# Reading an antibody interface on an acyl-CoA thioester hydrolase

The starting design is an antibody Fv that sits across several strands and a neighbouring loop of an acyl-CoA thioester hydrolase from the Bacteroidota/Chlorobiota group. Every statement about binding here is inferred from predicted structures, and nothing has been measured.

Target: MKSHETFVKVRYAETDQMGVVYHGNYPQYLEIARIDWLDSLGVSYKNMEEEGIMLPVFELNLKYHKPITFDENIRIETRLRELPNVKIIFDYIIFNETGEKVTSATSTLVFMDSKTRKPIRCPKYIHEKLEG

Starting design: VH: DVQLQESGPSLVKPSQTLSLTCSVTGDSITRRLWSWIRKFPGNRLEYMGYVMGRGVTYYNPSLKSRISITRDTSKNQYYLDLNSVTTEDTATYYCANNKGDYWGQGTLVTVSA VL: DIVLTQSPATLSVTPGNSVSLSCRASQSIDEELHWYQQKSHESPRLLIKYGSERESGIPSRFRGRGRGTRFRLSINSVETEDFGMYFCQQGDSAPYTFGGGTKLEIK

This is the structural model for those sequences.
Amino acid sequence: MKSHETFVKVRYAETDQMGVVYHGNYPQYLEIARIDWLDSLGVSYKNMEEEGIMLPVFELNLKYHKPITFDENIRIETRLRELPNVKIIFDYIIFNETGEKVTSATSTLVFMDSKTRKPIRCPKYIHEKLEG
Amino acid sequence: DVQLQESGPSLVKPSQTLSLTCSVTGDSITRRLWSWIRKFPGNRLEYMGYVMGRGVTYYNPSLKSRISITRDTSKNQYYLDLNSVTTEDTATYYCANNKGDYWGQGTLVTVSA
Amino acid sequence: DIVLTQSPATLSVTPGNSVSLSCRASQSIDEELHWYQQKSHESPRLLIKYGSERESGIPSRFRGRGRGTRFRLSINSVETEDFGMYFCQQGDSAPYTFGGGTKLEIK
Repeated sequence: MKSHETFVKVRYAETDQMGVVYHGNYPQYLEIARIDWLDSLGVSYKNMEEEGIMLPVFELNLKYHKPITFDENIRIETRLRELPNVKIIFDYIIFNETGEKVTSATSTLVFMDSKTRKPIRCPKYIHEKLEG
Repeated sequence: DVQLQESGPSLVKPSQTLSLTCSVTGDSITRRLWSWIRKFPGNRLEYMGYVMGRGVTYYNPSLKSRISITRDTSKNQYYLDLNSVTTEDTATYYCANNKGDYWGQGTLVTVSA
Repeated sequence: DIVLTQSPATLSVTPGNSVSLSCRASQSIDEELHWYQQKSHESPRLLIKYGSERESGIPSRFRGRGRGTRFRLSINSVETEDFGMYFCQQGDSAPYTFGGGTKLEIK
């Protein structure tokens, strides 16, 4: 499905005393990229939440191929795996400044009604925007 | 819609610097990764390097100290400088975003004495 | 550098027949393989990204498959507009190298 590039500068707070990003801080990069991806197609997280739709993470898988360091500009390629039903699945690749693949990841999120707190199908207006 | 166009000389003498400009319209160059790619006679494509919209560059090691890629965000342009050219640098030069969905028309540069 | 070897160098085909083009990587690139078409006097046109995803506006007769080191581009029922050069490019590690190309020509 359609891909999107997001650029993130690694901050000092994200690194450990060896100067590399702590493995537990990678999900925030994926979140930035996922939100940016949705925004690029006109799907706002804020608007979804105002309309009573939550998108919590169900599953997250990361593979750490090479470390990332403070002050590095990373490039995150995000793509939708398939048109969603109840779950939406994103694939991510993070590249370092020298263009090497350093991280690969997958996130699975679930569309949920915020009032009932039950899973729902991807709303039609969102699904249509994702079809592109 | 994003459009790219190469400009610069079509003829460069050996040992001189080849300098090209890519003009981008339809989006800010700060939002993408921008590449230079060349096609030699005989249809071989070579990836030369890129610049991120925030100024970070990558250069193909085969071109090392000869290549420089820069940008001017106020003009929405990015540039290629290739130093010390030889006849082996004769090629059609393309600018493109790194995803490859937007390409310039290409400009033939001949290196000849 | 990751080397991409395309085969065959030339494919002659009668319009209406189907063809398959090969691209082999010198090391695993997972799904980071993209296919381009280039007709005479035109810029490259992105056809397939990530091994199998058609770019918007690309006809369904173009299909990509593969992962790791072996990739194929299939064109079902070749049309006269399909003749030209086809290149694969890897996006796994810079420099993002291209294959040597396959020329698709009329038989």

Numbering is sequential along each chain. Antibody residues are marked heavy-chain or light-chain, and unmarked residues are the target's.

The heavy chain rests on Phe7, Asn73 and Arg75 and reaches Ser3. The light chain meets Glu77 and forms salt bridges with Arg79 and Lys101. Both chains hold the target loop running from Glu97 to Lys101. Each variant is compared with the parent sequence, the best design so far.

## The contacts around Lys101

Light-chain S93N replaces a CDR-L3 serine that only grazes Gly99 and Glu100. Does it give better affinity than the parent sequence has?

Prediction: Yes, better affinity, and the substitution is carried forward. Asparagine hydrogen-bonds to the Lys101 backbone, probably because its longer side chain reaches farther. That seems to outweigh a lost bond between light-chain Glu53 and Met1.

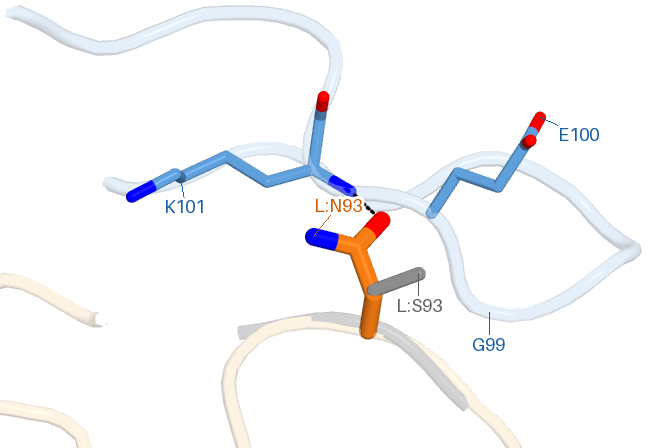
Light-chain S93N near Gly99, Glu100 and Lys101, with the old side chain gray, the new one orange and target residues blue. Dashes in these pictures mark polar contacts in a single prediction; a bond that most other predictions lack is treated as absent in the text.

Heavy-chain M52W changes a CDR-H2 methionine lying on Phe7, while light-chain E31D and D92N change the salt-bridge partners of Arg79 and Lys101. Do they tighten or loosen the complex?

Prediction: They tighten it, and all three enter the parent sequence. Tryptophan covers Phe7 and Asn73, aspartate keeps the Arg79 bridge, and asparagine hydrogen-bonds to Lys101. The Met1 bond also returns. A broad ring may suit Phe7, but no single substitution can claim the gain.

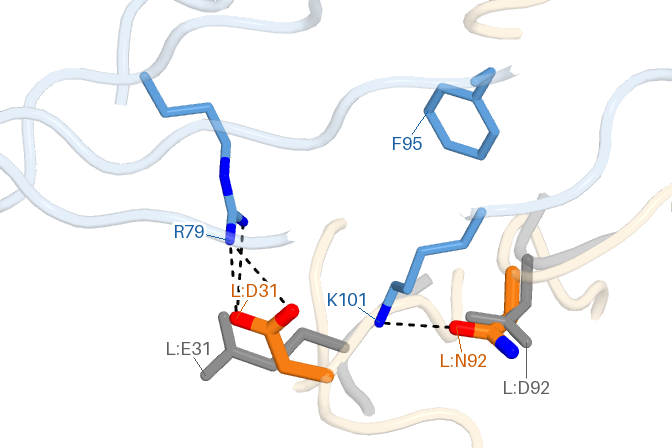
Light-chain D92N and E31D with Arg79, Phe95 and Lys101.

## Across the target's strands

Light-chain Y50F alters a CDR-L2 tyrosine that lies against Ser3, Glu77 and Arg79 and hydrogen-bonds to Glu77. Can you tell whether it gains or loses affinity?

Prediction: It loses a great deal. Phenylalanine touches the same three residues but has no hydroxyl to offer Glu77. Covering a carboxylate while removing its hydrogen-bond partner is probably costly.

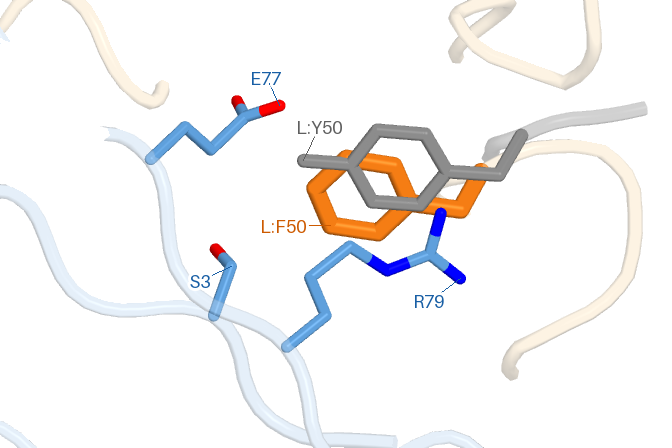
Light-chain Y50F with Ser3, Glu77 and Arg79.

Heavy-chain W52M changes the ring on Phe7 and Asn73, heavy-chain K99Q the CDR-H3 lysine bonded to Ser3, and light-chain N92D the asparagine bonded to Lys101. Which binds more tightly, variant or parent?

Prediction: The parent does. Methionine keeps both contacts, glutamine still bonds to Ser3 and touches Glu5, and aspartate restores a salt bridge. However, a bond to the Ser3 backbone goes, as does the packing of light-chain Tyr50 on Glu77. The blame cannot be apportioned.

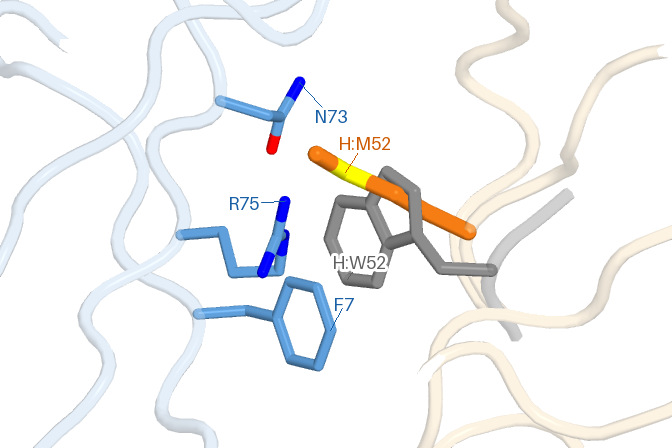
Heavy-chain W52M with Phe7, Asn73 and Arg75.

Light-chain Y50R puts a positive charge where tyrosine lies over Ser3 and Arg79 and bonds to Glu77. Keep or toss?

Prediction: Toss; binding is much worse. Arginine fails to pair with Glu77 and instead sits against Ile93, near the like charges of Arg79 and Lys101. The antibody shifts, and heavy-chain contacts with Asn73 and Glu97 break. Repulsion probably adds to the cost of losing the tyrosine.

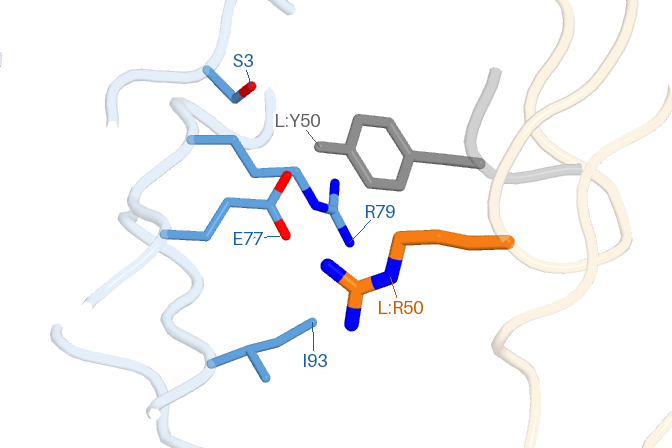
Light-chain Y50R with Ser3, Glu77, Arg79 and Ile93.

Heavy-chain L33I reshapes a CDR-H1 leucine resting on Arg75, heavy-chain V56A trims a CDR-H2 valine against Asn73 and Glu97, and light-chain N92D changes the Lys101 partner. Is affinity better than the parent's?

Prediction: No, far poorer. The antibody has no reliable placement, leaving no new contacts to read. Disturbing two hydrophobic supports at once may be responsible, but that is a guess.

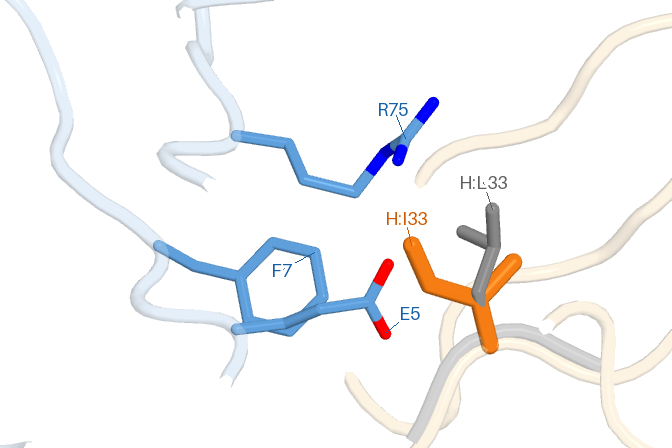
Heavy-chain L33I, laid onto the earlier design's pose, with Glu5, Phe7 and Arg75.

Heavy-chain K99Q changes the Ser3 partner, while light-chain N92D and N93S replace two asparagines bonded to Lys101. Does the complex tighten or loosen?

Prediction: It loosens greatly, again with no trustworthy pose. Contacts cannot explain this, although two separate holds on the target change together.

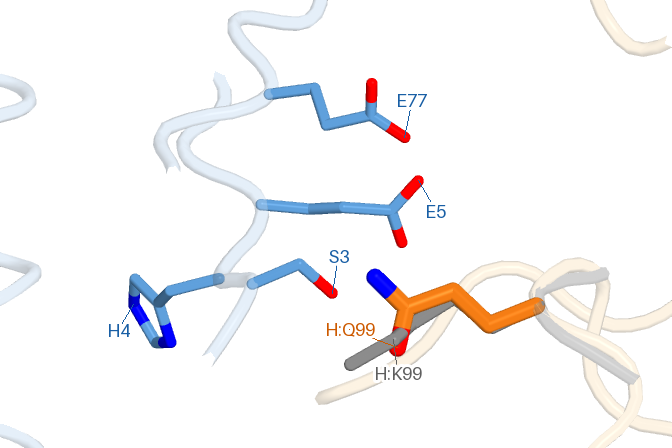
Heavy-chain K99Q, laid onto the earlier design's pose, with Ser3, His4, Glu5 and Glu77.

## CDR-L1 and the target loop

Heavy-chain D101E lengthens a CDR-H3 residue with no steady target contact, and light-chain E32L replaces a CDR-L1 glutamate close to Glu77. Would you expect affinity to be gained or lost?

Prediction: It is gained, and both substitutions join the parent sequence. The new heavy-chain glutamate still makes no lasting contact, and leucine only brushes Arg79 and Lys101. Relief of repulsion with Glu77 is the likeliest reason, though neither substitution is tested alone.

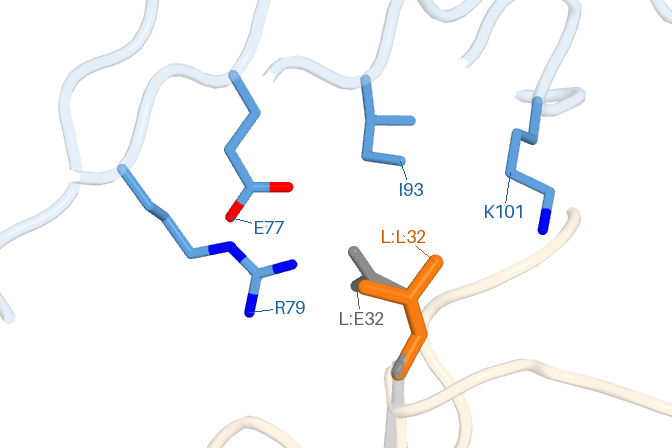
Light-chain E32L with Glu77, Arg79, Ile93 and Lys101.

Heavy-chain Y58F removes the hydroxyl from a CDR-H2 ring on Thr98, and light-chain D31I replaces the aspartate bridged to Arg79. Which binds more tightly, variant or parent?

Prediction: Neither; they look about equivalent, so the parent stays. Phenylalanine still rests on Thr98, while isoleucine hardly reaches Arg79. The hydroxyl and bridge may be dispensable, or new packing on Ile74 and Ile93 may compensate.

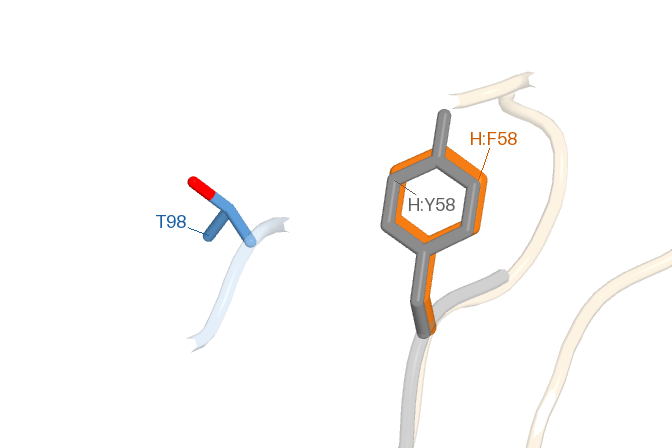
Heavy-chain Y58F with Thr98.

Light-chain Y96W enlarges a CDR-L3 tyrosine that rests on Gly99 and hydrogen-bonds to its backbone and to Arg75. Keep or toss?

Prediction: Toss; binding worsens. Tryptophan leans on Arg75 but makes neither bond, and heavy-chain Tyr50 loses its bonds to the Glu97 and Gly99 backbones. The bulkier ring probably unsettles the hold on this loop.

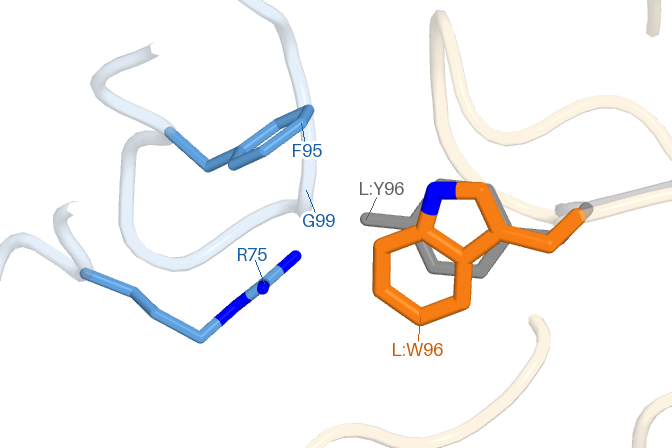
Light-chain Y96W with Arg75, Phe95 and Gly99.

Light-chain D31S shortens the salt-bridge partner of Arg79, and light-chain L32M replaces the leucine skimming Arg79 and Lys101. Does the pair give better affinity?

Prediction: No, poorer affinity. Serine makes no steady contact, while methionine reaches Ile93 and Phe95. The isoleucine variant loses the same bridge without an overall penalty, so that loss alone is an uncertain explanation.

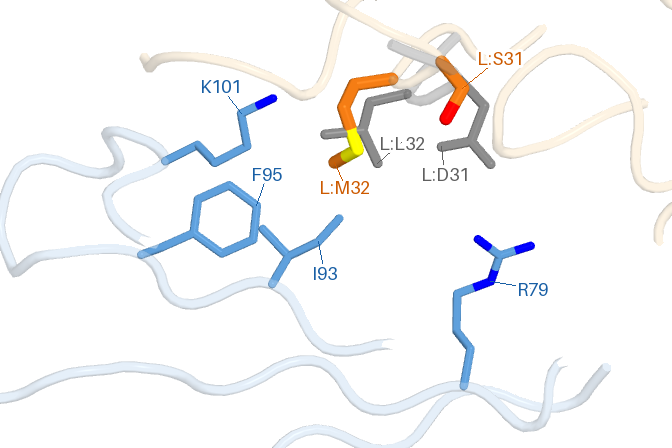
Light-chain L32M and D31S with Arg79, Ile93, Phe95 and Lys101.

## From Ser3 to Glu97

Heavy-chain K99Q, now alone, replaces the lysine that touches Glu5 and bonds to both the side chain and backbone of Ser3. Does it tighten or loosen the complex?

Prediction: Neither; the complex is about as tight, and the parent stays. Glutamine gives up the backbone bond but hydrogen-bonds to Ser3, Glu5 and Glu77. A positive charge seems unnecessary here. The earlier losses involving this substitution may therefore come from its companions, although the parent has since changed.

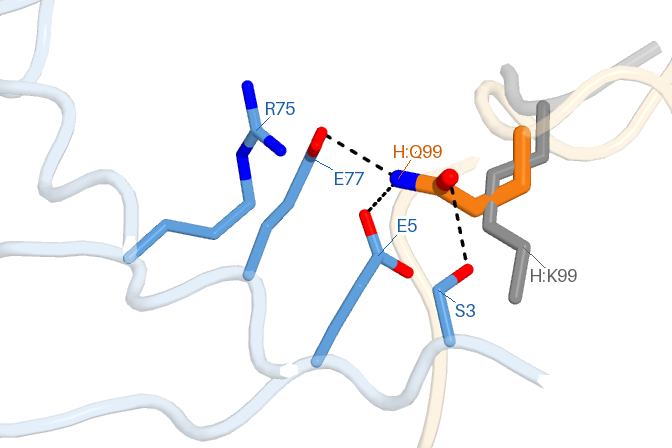
Heavy-chain K99Q with Ser3, Glu5, Arg75 and Glu77.

Heavy-chain W52L shrinks the residue on Phe7, and light-chain Y50E makes an acid of the tyrosine bonded to Glu77. Can you say whether affinity rises or falls?

Prediction: It falls. Leucine still touches Phe7, and glutamate bonds to Ser3 and bridges to Arg79, but it also brings a like charge near Glu77. All three replacements for this tyrosine forfeit the Glu77 bond, a plausible common cause, though leucine may contribute here.

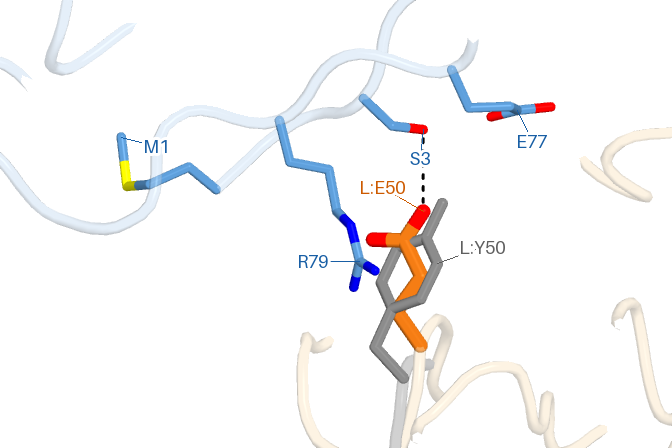
Light-chain Y50E with Met1, Ser3, Glu77 and Arg79.

Heavy-chain L33R introduces a charge where leucine rests on Arg75. Which binds more tightly, variant or parent?

Prediction: The parent, by a wide margin. Arginine touches Phe7 and forms a salt bridge with Glu5, yet sits beside the positive Arg75. Heavy-chain Tyr50 loses both backbone bonds, and heavy-chain Val56 leaves Glu97. Repulsion and the weakened loop contacts probably outweigh the bridge.

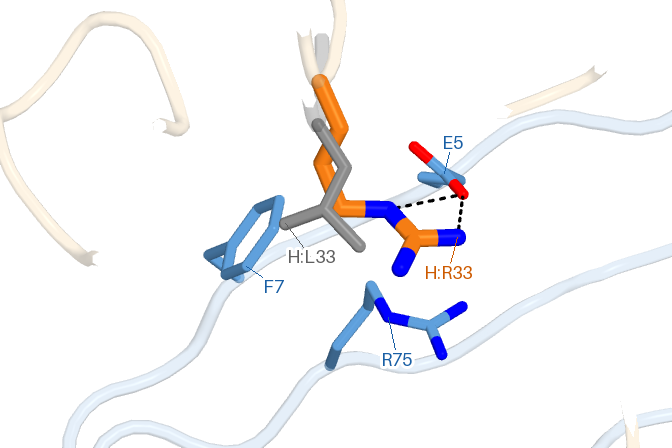
Heavy-chain L33R with Glu5, Phe7 and Arg75.

In CDR-H2, heavy-chain Y50L replaces the tyrosine bonded to the Glu97 and Gly99 backbones, and heavy-chain T57D changes a threonine just brushing Glu97. Keep or toss?

Prediction: Toss; binding is much worse. Leucine makes no steady contact, aspartate remains at the fringe of Glu97, and heavy-chain Val56 loses its contact there. The missing backbone bonds are the likely cause, though the added acid may also matter.

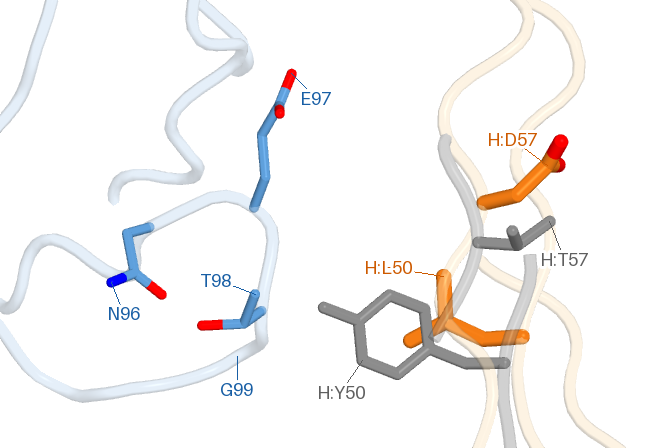
Heavy-chain Y50L and T57D with Asn96, Glu97, Thr98 and Gly99.

## What this target wants

The best design carries heavy-chain M52W and D101E with light-chain E31D, E32L, D92N and S93N. It has a confidently modelled interface and is predicted to bind far better than the starting design.

Final design: VH: DVQLQESGPSLVKPSQTLSLTCSVTGDSITRRLWSWIRKFPGNRLEYMGYVWGRGVTYYNPSLKSRISITRDTSKNQYYLDLNSVTTEDTATYYCANNKGEYWGQGTLVTVSA VL: DIVLTQSPATLSVTPGNSVSLSCRASQSIDDLLHWYQQKSHESPRLLIKYGSERESGIPSRFRGRGRGTRFRLSINSVETEDFGMYFCQQGNNAPYTFGGGTKLEIK

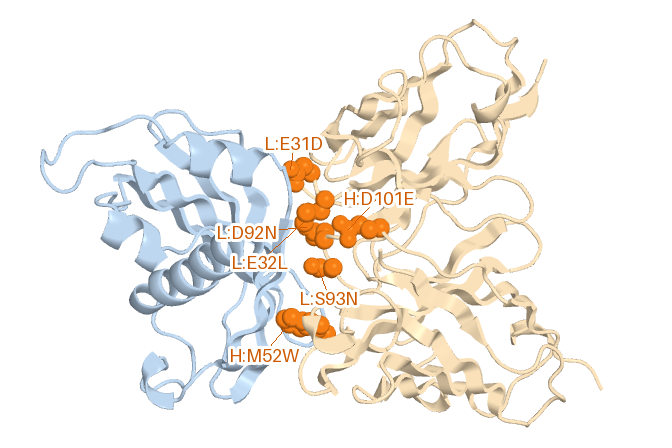
The whole final complex, with the target pale blue, the binder pale orange and side chains that differ from the start as orange spheres.

The predictions favor three tyrosines whose hydroxyls can bond to the target: light-chain Tyr50 at Glu77, light-chain Tyr96 at Arg75 and Gly99, and heavy-chain Tyr50 at the Glu97 and Gly99 backbones. They also favor light-chain Asn93 against the Lys101 backbone and an uncharged heavy-chain Leu33 on Arg75.

With less certainty, because the substitutions come in groups, they favor a broad ring at heavy-chain 52, valine at heavy-chain 56, a neutral amide at light-chain 92 and leucine at light-chain 32. Heavy-chain 99 accepts either lysine or glutamine, and heavy-chain 58 and light-chain 31 appear to have some freedom.

The predictions argue against placing acids beside Glu77, placing positive charges beside Arg75 or Arg79, and giving up hydrogen bonds to the target loop's backbone for extra packing or a new salt bridge.